Side-chain chemistry at a minibinder interface with the toxin DarT

A surface that mixes charged and aromatic groups poses a double problem: a binder must cover the nonpolar parts without stripping water from charges that it cannot pair. The site considered here, on the type II toxin-antitoxin DNA ADP-ribosyl transferase DarT from Burkholderiales, is such a surface, with arginine and lysine set among aromatic rings and exposed loop backbone. The binder is a helical miniprotein of 83 residues. All structures and outcomes below are computed from predicted interfaces, and none is measured.

The target sequence is: MPIPIPTRIFHITAIANLASIFQKGGLTCKLALDSSQQPYSNIAYQSVQARRATREVVVGPGGVVHDYVPFYFAPRSPMLRTIEGGNVQGCPWRQNDIVHLESTVQSVVNAELPFVFFDRNASLQYSRASANIADLETAVAWDLLQEAPALDGFCKYWNSISGHPRYSERMEYRQAEFLVHRWFPLEHVTKIGVANAQAQASVQQLLQTYGIKMQVAVKPEWYF

The binder starts as: NNFKGKSKVLKSPEEYDMAYELIEMIYDAYKEGNDKQVAEFAEAFLLKKTPEVQFIIMDEFKDDFDDKEAFEELKEKLKELVQ

Computed backbone of the complex, before any changes:
Amino acid sequence: MPIPIPTRIFHITAIANLASIFQKGGLTCKLALDSSQQPYSNIAYQSVQARRATREVVVGPGGVVHDYVPFYFAPRSPMLRTIEGGNVQGCPWRQNDIVHLESTVQSVVNAELPFVFFDRNASLQYSRASANIADLETAVAWDLLQEAPALDGFCKYWNSISGHPRYSERMEYRQAEFLVHRWFPLEHVTKIGVANAQAQASVQQLLQTYGIKMQVAVKPEWYF
Amino acid sequence: NNFKGKSKVLKSPEEYDMAYELIEMIYDAYKEGNDKQVAEFAEAFLLKKTPEVQFIIMDEFKDDFDDKEAFEELKEKLKELVQ
Repeated sequence: MPIPIPTRIFHITAIANLASIFQKGGLTCKLALDSSQQPYSNIAYQSVQARRATREVVVGPGGVVHDYVPFYFAPRSPMLRTIEGGNVQGCPWRQNDIVHLESTVQSVVNAELPFVFFDRNASLQYSRASANIADLETAVAWDLLQEAPALDGFCKYWNSISGHPRYSERMEYRQAEFLVHRWFPLEHVTKIGVANAQAQASVQQLLQTYGIKMQVAVKPEWYF
Repeated sequence: NNFKGKSKVLKSPEEYDMAYELIEMIYDAYKEGNDKQVAEFAEAFLLKKTPEVQFIIMDEFKDDFDDKEAFEELKEKLKELVQ
């Protein structure tokens, strides 16, 4: 089960959050955002956020999950599907309003940014955490994430099939996370992926406003 | 816009999306001529409820697939699997 090199990681957020991200020059962890009293548009499911607020990270930098900037190892996440379905209370956005900020594990490691990763969603009590990069190859279900049919090298399908010998836990494995402690500098974003040309134009205008040079690509293969 | 009264039998948007994706997996396998995967995924699909219910669900997605003739051929093929 070979790990892809570079190992891509993805953070999703609403376009509405980008001005603050660009002004600050990076992504801050949820705990610091909540403490700042600055408004931001929450796209996460409230019950999952409550569990993450108290979930201890017992390896690496420690703290709680909300001390970290979260990334998935694939686009078209179950979270994005839930947003598109209109099932996140208080979230006015749909997938066309959401961007993917792409980076790589290698960029994080080379910059010596502190991190942990989980083999599933970090809110799950039985998920396993590690801060040792050598564990990444076995922690993430790379064969499921890369299985054909693929869109941009990632399996088209996210869903679990109850009782199936291979796919019974796919949705959980699809939610494996790479967590960067407290702060993620914007310079480590390799690309911003958007759903359509209208979103591309909006993000490009924001980048111009803040004097930031960054690729913005229309990536329908990253969306449902 | 994905759910809210779209289905006679599926009770939540989550069930609706899960059913659609499994049907899509079967359809994609059929279009590629992968008979092994068609049988494997069809078995998983048909065991979710009764076969009669699952064919009603499949019919609800009829218009979501571009090759309607292939979709109907696939449905008849799946009926053979039920015996």

The first round applies Glu21Val/Met25Tyr to the binder's first helix. Glu21 lies against target Tyr157, Trp158 and Asn159, hydrogen bonding to the backbone of the latter two, while Met25 rests on target Tyr157 and Ile161. The variant ranks lower, and the starting design remains the running best. No reliable binding arrangement is predicted. Valine's side chain cannot make the glutamate's hydrogen bonds and tyrosine may fit poorly in place of a flexible methionine, but the two effects cannot be separated.

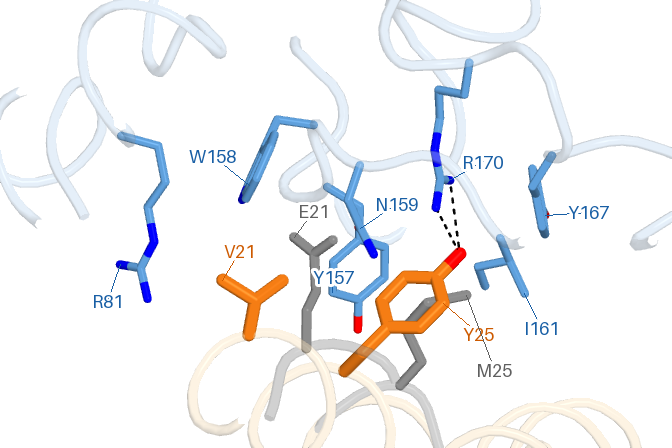
Glu21Val/Met25Tyr is shown with the old side chains in gray, the new in orange, and target residues including Tyr157, Trp158, Asn159 and Ile161 in blue. Throughout, dashed lines are the polar contacts of just the one model drawn; only those that persist from model to model count as bonds in the text.

The second round makes the substitution Gln54Leu in the binder's third helix, where glutamine has no lasting contact with the target. The calculation favors it, and it is carried forward. Leucine makes no steady contact either, although binder Met25 now also reaches target Tyr167. The benefit is presumably indirect, perhaps arising from packing within the binder.

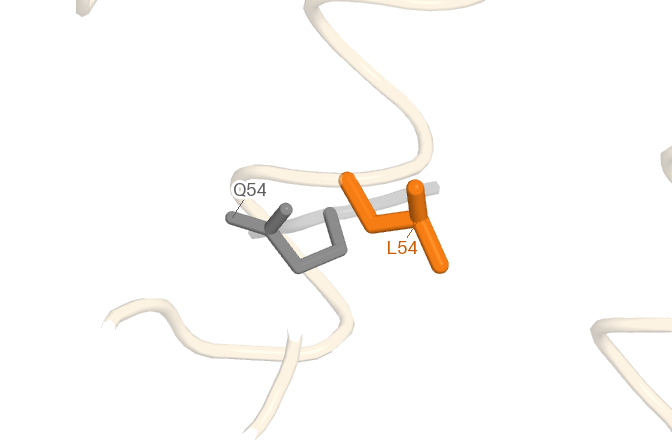
Gln54Leu is shown, with no target residue near enough to draw.

In the third round, Ala44Gly removes a methyl group in the binder's second helix that only grazes target Ile161. The design ranks far lower than the running best and is discarded. It can no longer be placed on the target with confidence. So slight a contact hardly explains this, and glycine's tendency to destabilize helices is a more plausible cause.

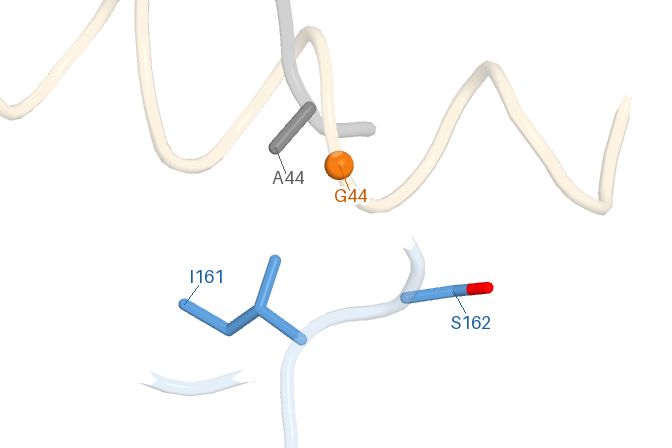
Ala44Gly is shown beside target Ile161 and Ser162.

The fourth round tests Glu21Leu/Phe41Tyr. Binder Glu21 hydrogen bonds to the target loop at Trp158 and Asn159, and Phe41, in the second helix, sits against target Ile161 and Tyr167. The pair is disfavored and is not kept. Leu21 still touches Trp158 and Asn159 but forms no hydrogen bonds, Tyr41 only brushes Tyr167, and binder Tyr20 gains contact with target Arg81. The lost bonds, the looser aromatic packing or both may be responsible.

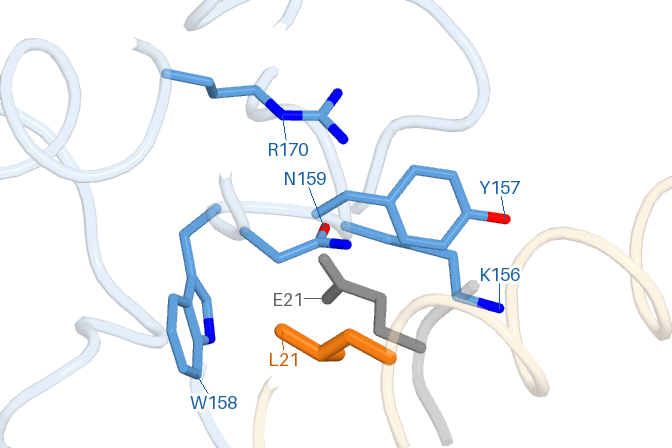
Glu21Leu is shown with the target loop from Lys156 to Asn159, and Arg170.

Met25Val/Glu40Leu/Phe41Val follows in the fifth round. Binder Met25 and Phe41 both contact target Ile161 and Tyr167, Met25 also meets Tyr157, and binder Glu40 hydrogen bonds to target His164. The calculation strongly disfavors the combination, so the running best stands. The complex is too uncertain to yield contacts. The short valines may fail to reach the nonpolar patch, and leucine cannot replace the bond to histidine.

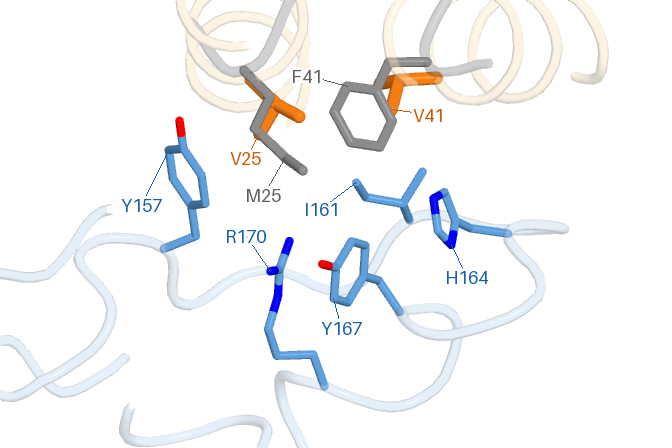
Met25Val/Phe41Val is shown facing target Tyr157, Ile161, His164 and Tyr167.

The sixth round introduces Asn1Tyr/Leu22Phe/Glu24Tyr. The binder's terminal Asn1 skims target Gly86 and Asn87. In the first helix, Leu22 touches target Ile161, while Glu24 forms a salt bridge with target Lys156 and leans on Tyr157. This variant ranks lower and is set aside. The binder shifts, with Tyr1 still marginal, Phe22 still on Ile161, and Tyr24 touching Tyr157 and hydrogen bonding to target Arg76. Binder Asp17 gains a hydrogen bond to target Thr82 but loses its salt bridge to Arg81. The new hydrogen bonds may be poor compensation for the lost charge pairs.

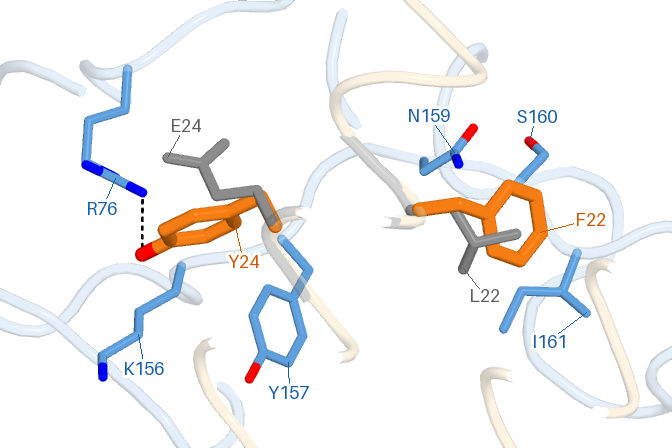
Leu22Phe/Glu24Tyr is shown near target Arg76, Lys156, Tyr157 and Ile161, with the old binder superimposed on the new pose.

The seventh round makes Asp17Phe/Ala44Asp. Binder Asp17, in the first helix, pairs with target Arg81 and touches Trp158, whereas Ala44 is in faint contact with target Ile161. The design ranks higher and becomes the running best. In a shifted pose, Phe17 nestles among target Pro78, Arg81, Trp158, Met171 and Phe224, and Asp44 settles against Ile161. Binder Tyr16 gains a hydrogen bond to Arg81 and binder Pro13 meets target Tyr45, although Leu22 leaves Ile161. Filling a largely nonpolar pocket with a ring probably outweighs the salt bridge given up, though this round does not isolate either substitution.

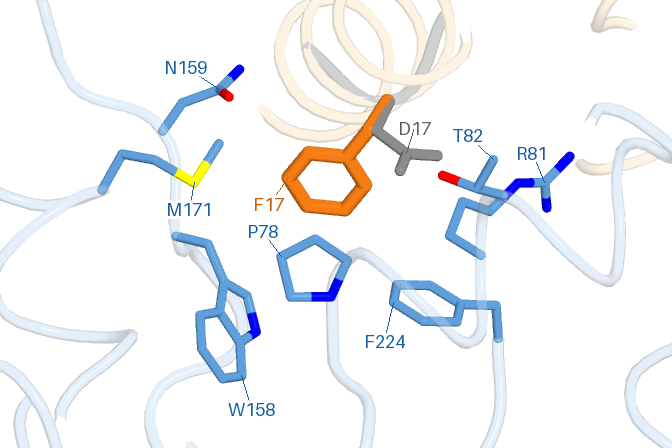
Asp17Phe is shown among target Pro78, Arg81, Trp158, Met171 and Phe224, with the old binder superimposed on the new pose.

In the eighth round the substitutions are Met18Asp/Asp35Tyr/Leu47Lys. Binder Met18 lies against target Asn159 and hydrogen bonds to it through its own backbone, while Asp35 and Leu47 in the second helix have no regular target partner. The set is favored by the calculation and retained. Asp18 only brushes target Asn159 and Ser160, and the other two stay out of contact. The binder moves again, bringing its Lys4 into a backbone hydrogen bond with target Asn87 and against Gln89, while its Phe41 and Asp44 leave Ile161. The gain may come from this repositioning, since the substituted residues' own contacts do not explain it.

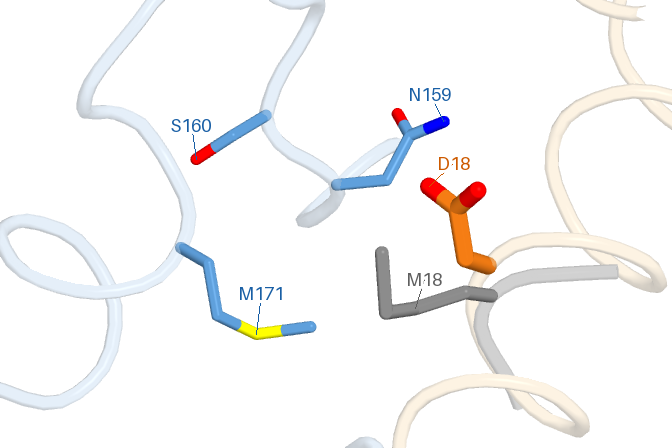
Met18Asp is shown next to target Asn159, Ser160 and Met171.

The ninth round combines Phe17Asp/Phe71Tyr. Binder Phe17 occupies the pocket around target Trp158 and Met171, and Phe71 in the fourth helix has no steady target contact. The result ranks far lower and is dropped, and its position on the target is uncertain. Putting a charge in place of the pocket ring is the likely cause. Earlier designs tolerate Asp17, however, so the intervening substitutions or Tyr71 may also matter.

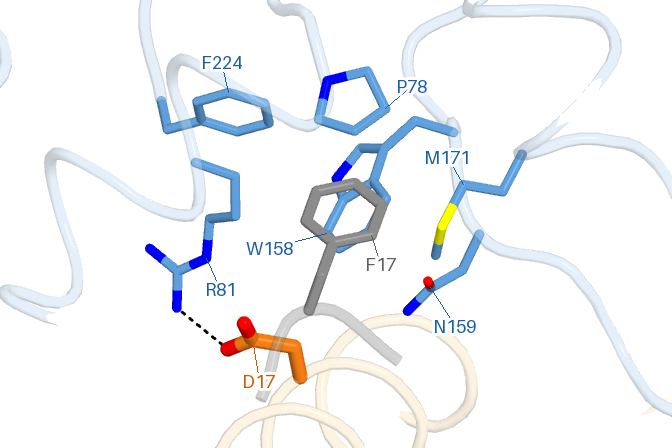
Phe17Asp is shown with target Pro78, Arg81, Trp158, Met171 and Phe224.

The tenth round tests Pro13Val/Tyr16Asp/Asp64Trp. Binder Pro13 touches target Tyr45, and Tyr16 hydrogen bonds to target Arg81 while lying against Thr82 and Asn87. Asp64, in the third helix, forms a salt bridge with the same arginine, close to the like charge of target Glu84. The calculation disfavors this variant by a wide margin, leaving the running best unchanged. No dependable pose emerges. Disturbing the partners of Arg81 together could account for this, but no single substitution can be blamed.

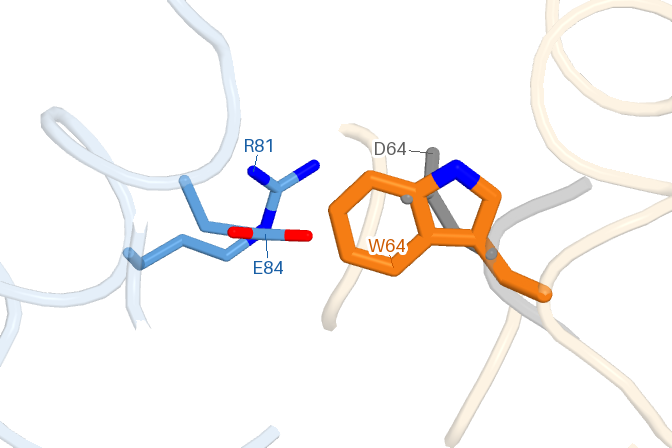
Asp64Trp is shown beside target Arg81 and Glu84.

The eleventh round applies Asn1Gln/Tyr16Glu. Binder Asn1 by now has no persistent contact, while Tyr16 spans target Arg81, Thr82 and Asn87. The pair ranks lower and is not adopted. Gln1 remains free, Glu16 makes only a hydrogen bond to Asn87, and binder Lys4 loses its backbone pairing with Asn87 and its contact with Gln89. Although glutamate could in principle pair with arginine, the broad tyrosine ring appears better suited to this surface.

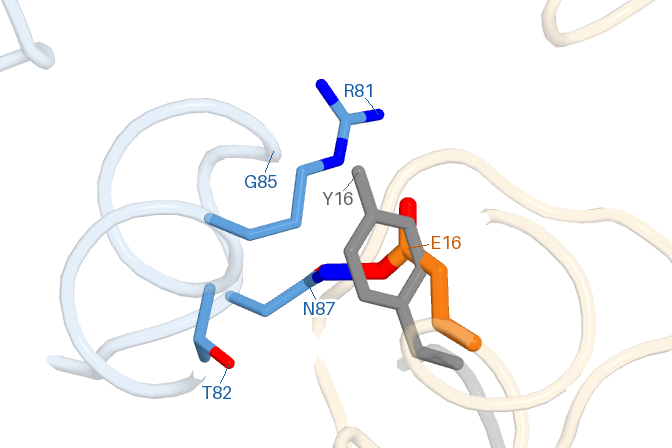
Tyr16Glu is shown with target Arg81, Thr82, Gly85 and Asn87.

In the twelfth round, Phe17Gln alone replaces the binder ring that contacts target Pro78, Arg81, Trp158, Met171 and Phe224. It is strongly disfavored, and phenylalanine stays. The prediction gives no trustworthy placement for the variant. Here the loss belongs to position 17 alone, which suggests that even a neutral polar side chain cannot stand in for the ring in this version of the binder.

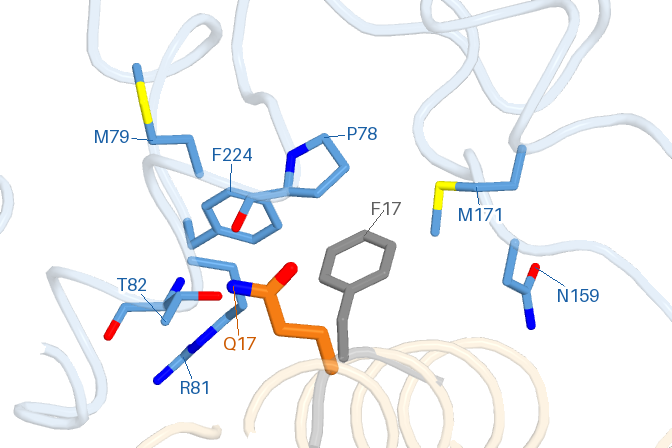
Phe17Gln is shown near target Pro78, Arg81, Met171 and Phe224, with the variant superimposed on the earlier pose.

The thirteenth round introduces Val9Phe/Glu43Lys/Lys49Arg. Binder Val9 and Lys49 lie in loops and Glu43 in the second helix, and none consistently touches the target. The variant ranks higher and takes over as the running best. The new side chains also lack steady contacts, but binder Asn2 leaves target Asn42 and hydrogen bonds to the backbone of target Ala44 and Gln46. Binder Lys4 gains a backbone hydrogen bond to Asn87 as Lys6 loses one. An indirect adjustment of the amino-terminal loop may underlie the gain.

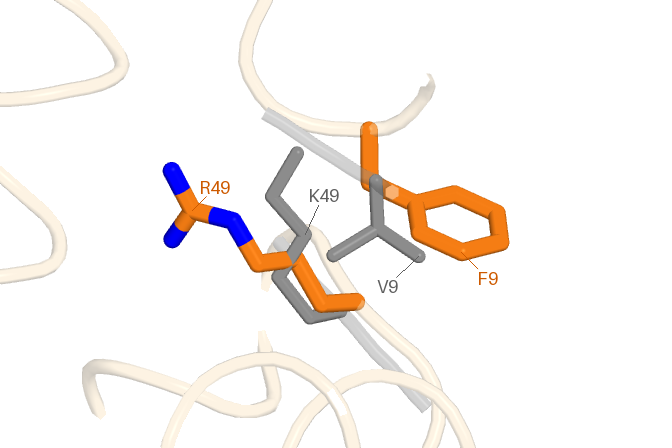
Val9Phe/Lys49Arg is shown, with no target residue within drawing distance.

Phe17Asp/Tyr20Phe/Lys36Glu makes up the fourteenth round. Binder Phe17 fills its pocket, nearby Tyr20 rests on target Arg81 and Phe224, and Lys36 in the second helix has no stable partner on the target. The design ranks far below the running best and is rejected, and its binding mode is unresolved. Loss of the ring at position 17 is again the simplest reading, leaving the other two substitutions unjudged.

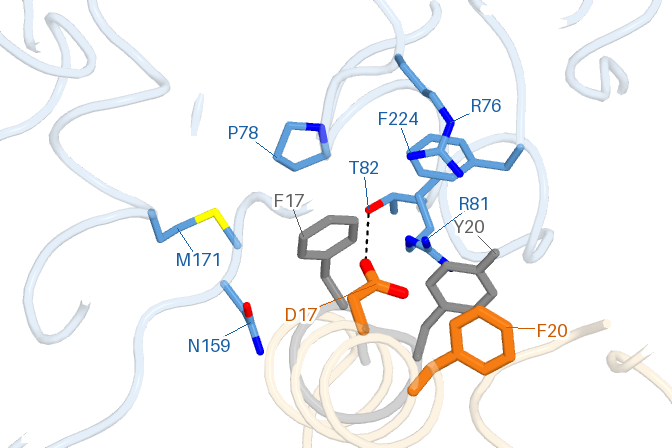
Phe17Asp/Tyr20Phe is shown with target Arg76, Pro78, Arg81, Met171 and Phe224.

The fifteenth round tests Lys4Met/Glu24Arg/Asp28Ile. Binder Lys4 lies along target Asn87 and Gln89. On the first helix, Glu24 forms salt bridges with target Arg76 and Lys156, while Asp28 pairs with Lys156 and hydrogen bonds to Tyr157. The calculation heavily disfavors the set, which is not carried forward. No contacts can be assigned with confidence, but replacing the acids with a cation and a hydrocarbon probably leaves the basic patch unpaired and adds repulsion.

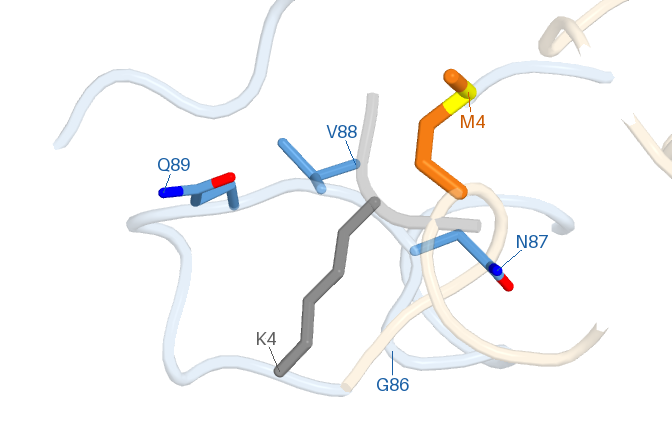
Lys4Met is shown along target Gly86 to Gln89, with the variant superimposed on the earlier pose.

The best design overall is that of the thirteenth round, which carries Val9Phe/Asp17Phe/Met18Asp/Asp35Tyr/Glu43Lys/Ala44Asp/Leu47Lys/Lys49Arg/Gln54Leu. It ranks far higher than the start, and its interface is predicted with confidence.

Its sequence is: NNFKGKSKFLKSPEEYFDAYELIEMIYDAYKEGNYKQVAEFAKDFLKKRTPEVLFIIMDEFKDDFDDKEAFEELKEKLKELVQ

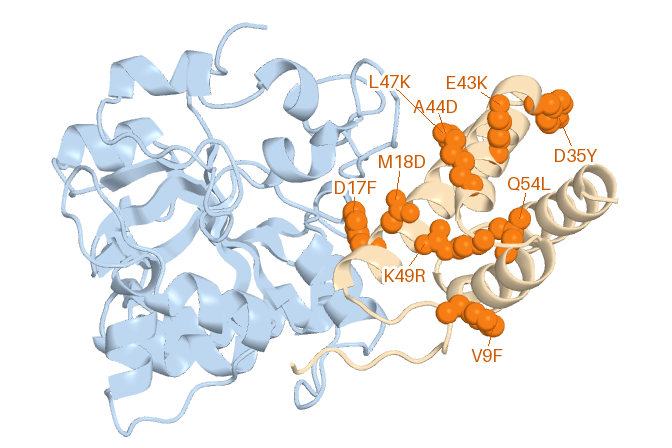
The whole final complex is shown with the target in pale blue, the binder in pale orange, and side chains that differ from the start as orange spheres.

The predictions favor a binder whose first helix presents aromatic rings followed by acids. Position 17 has the clearest preference, for a phenylalanine among target Pro78, Arg81, Trp158, Met171 and Phe224. Binder Tyr16 and Tyr20 lie against Arg81, and Asp64 supplies its countercharge. Farther along, the favored designs keep Glu21 to hydrogen bond with the backbone of target Trp158 and Asn159, Met25 to cover Tyr157, and acids at positions 24 and 28 for the basic patch of Arg76 and Lys156, although the evidence for these comes from combined substitutions. The binder's amino-terminal loop adds hydrogen bonds, largely involving backbone, around target Ala44, Gln46 and Gly85 to Gln89.

The predictions disfavor polar replacements for Phe17 and glycine at helical position 44 of the binder. They also disfavor variants that put an acid at position 16, an aliphatic residue at 21 or valines at 25 and 41, or that remove the acids facing target Lys156. Positions outside the interface can also improve the ranking, apparently by changing how the contacting residues are presented.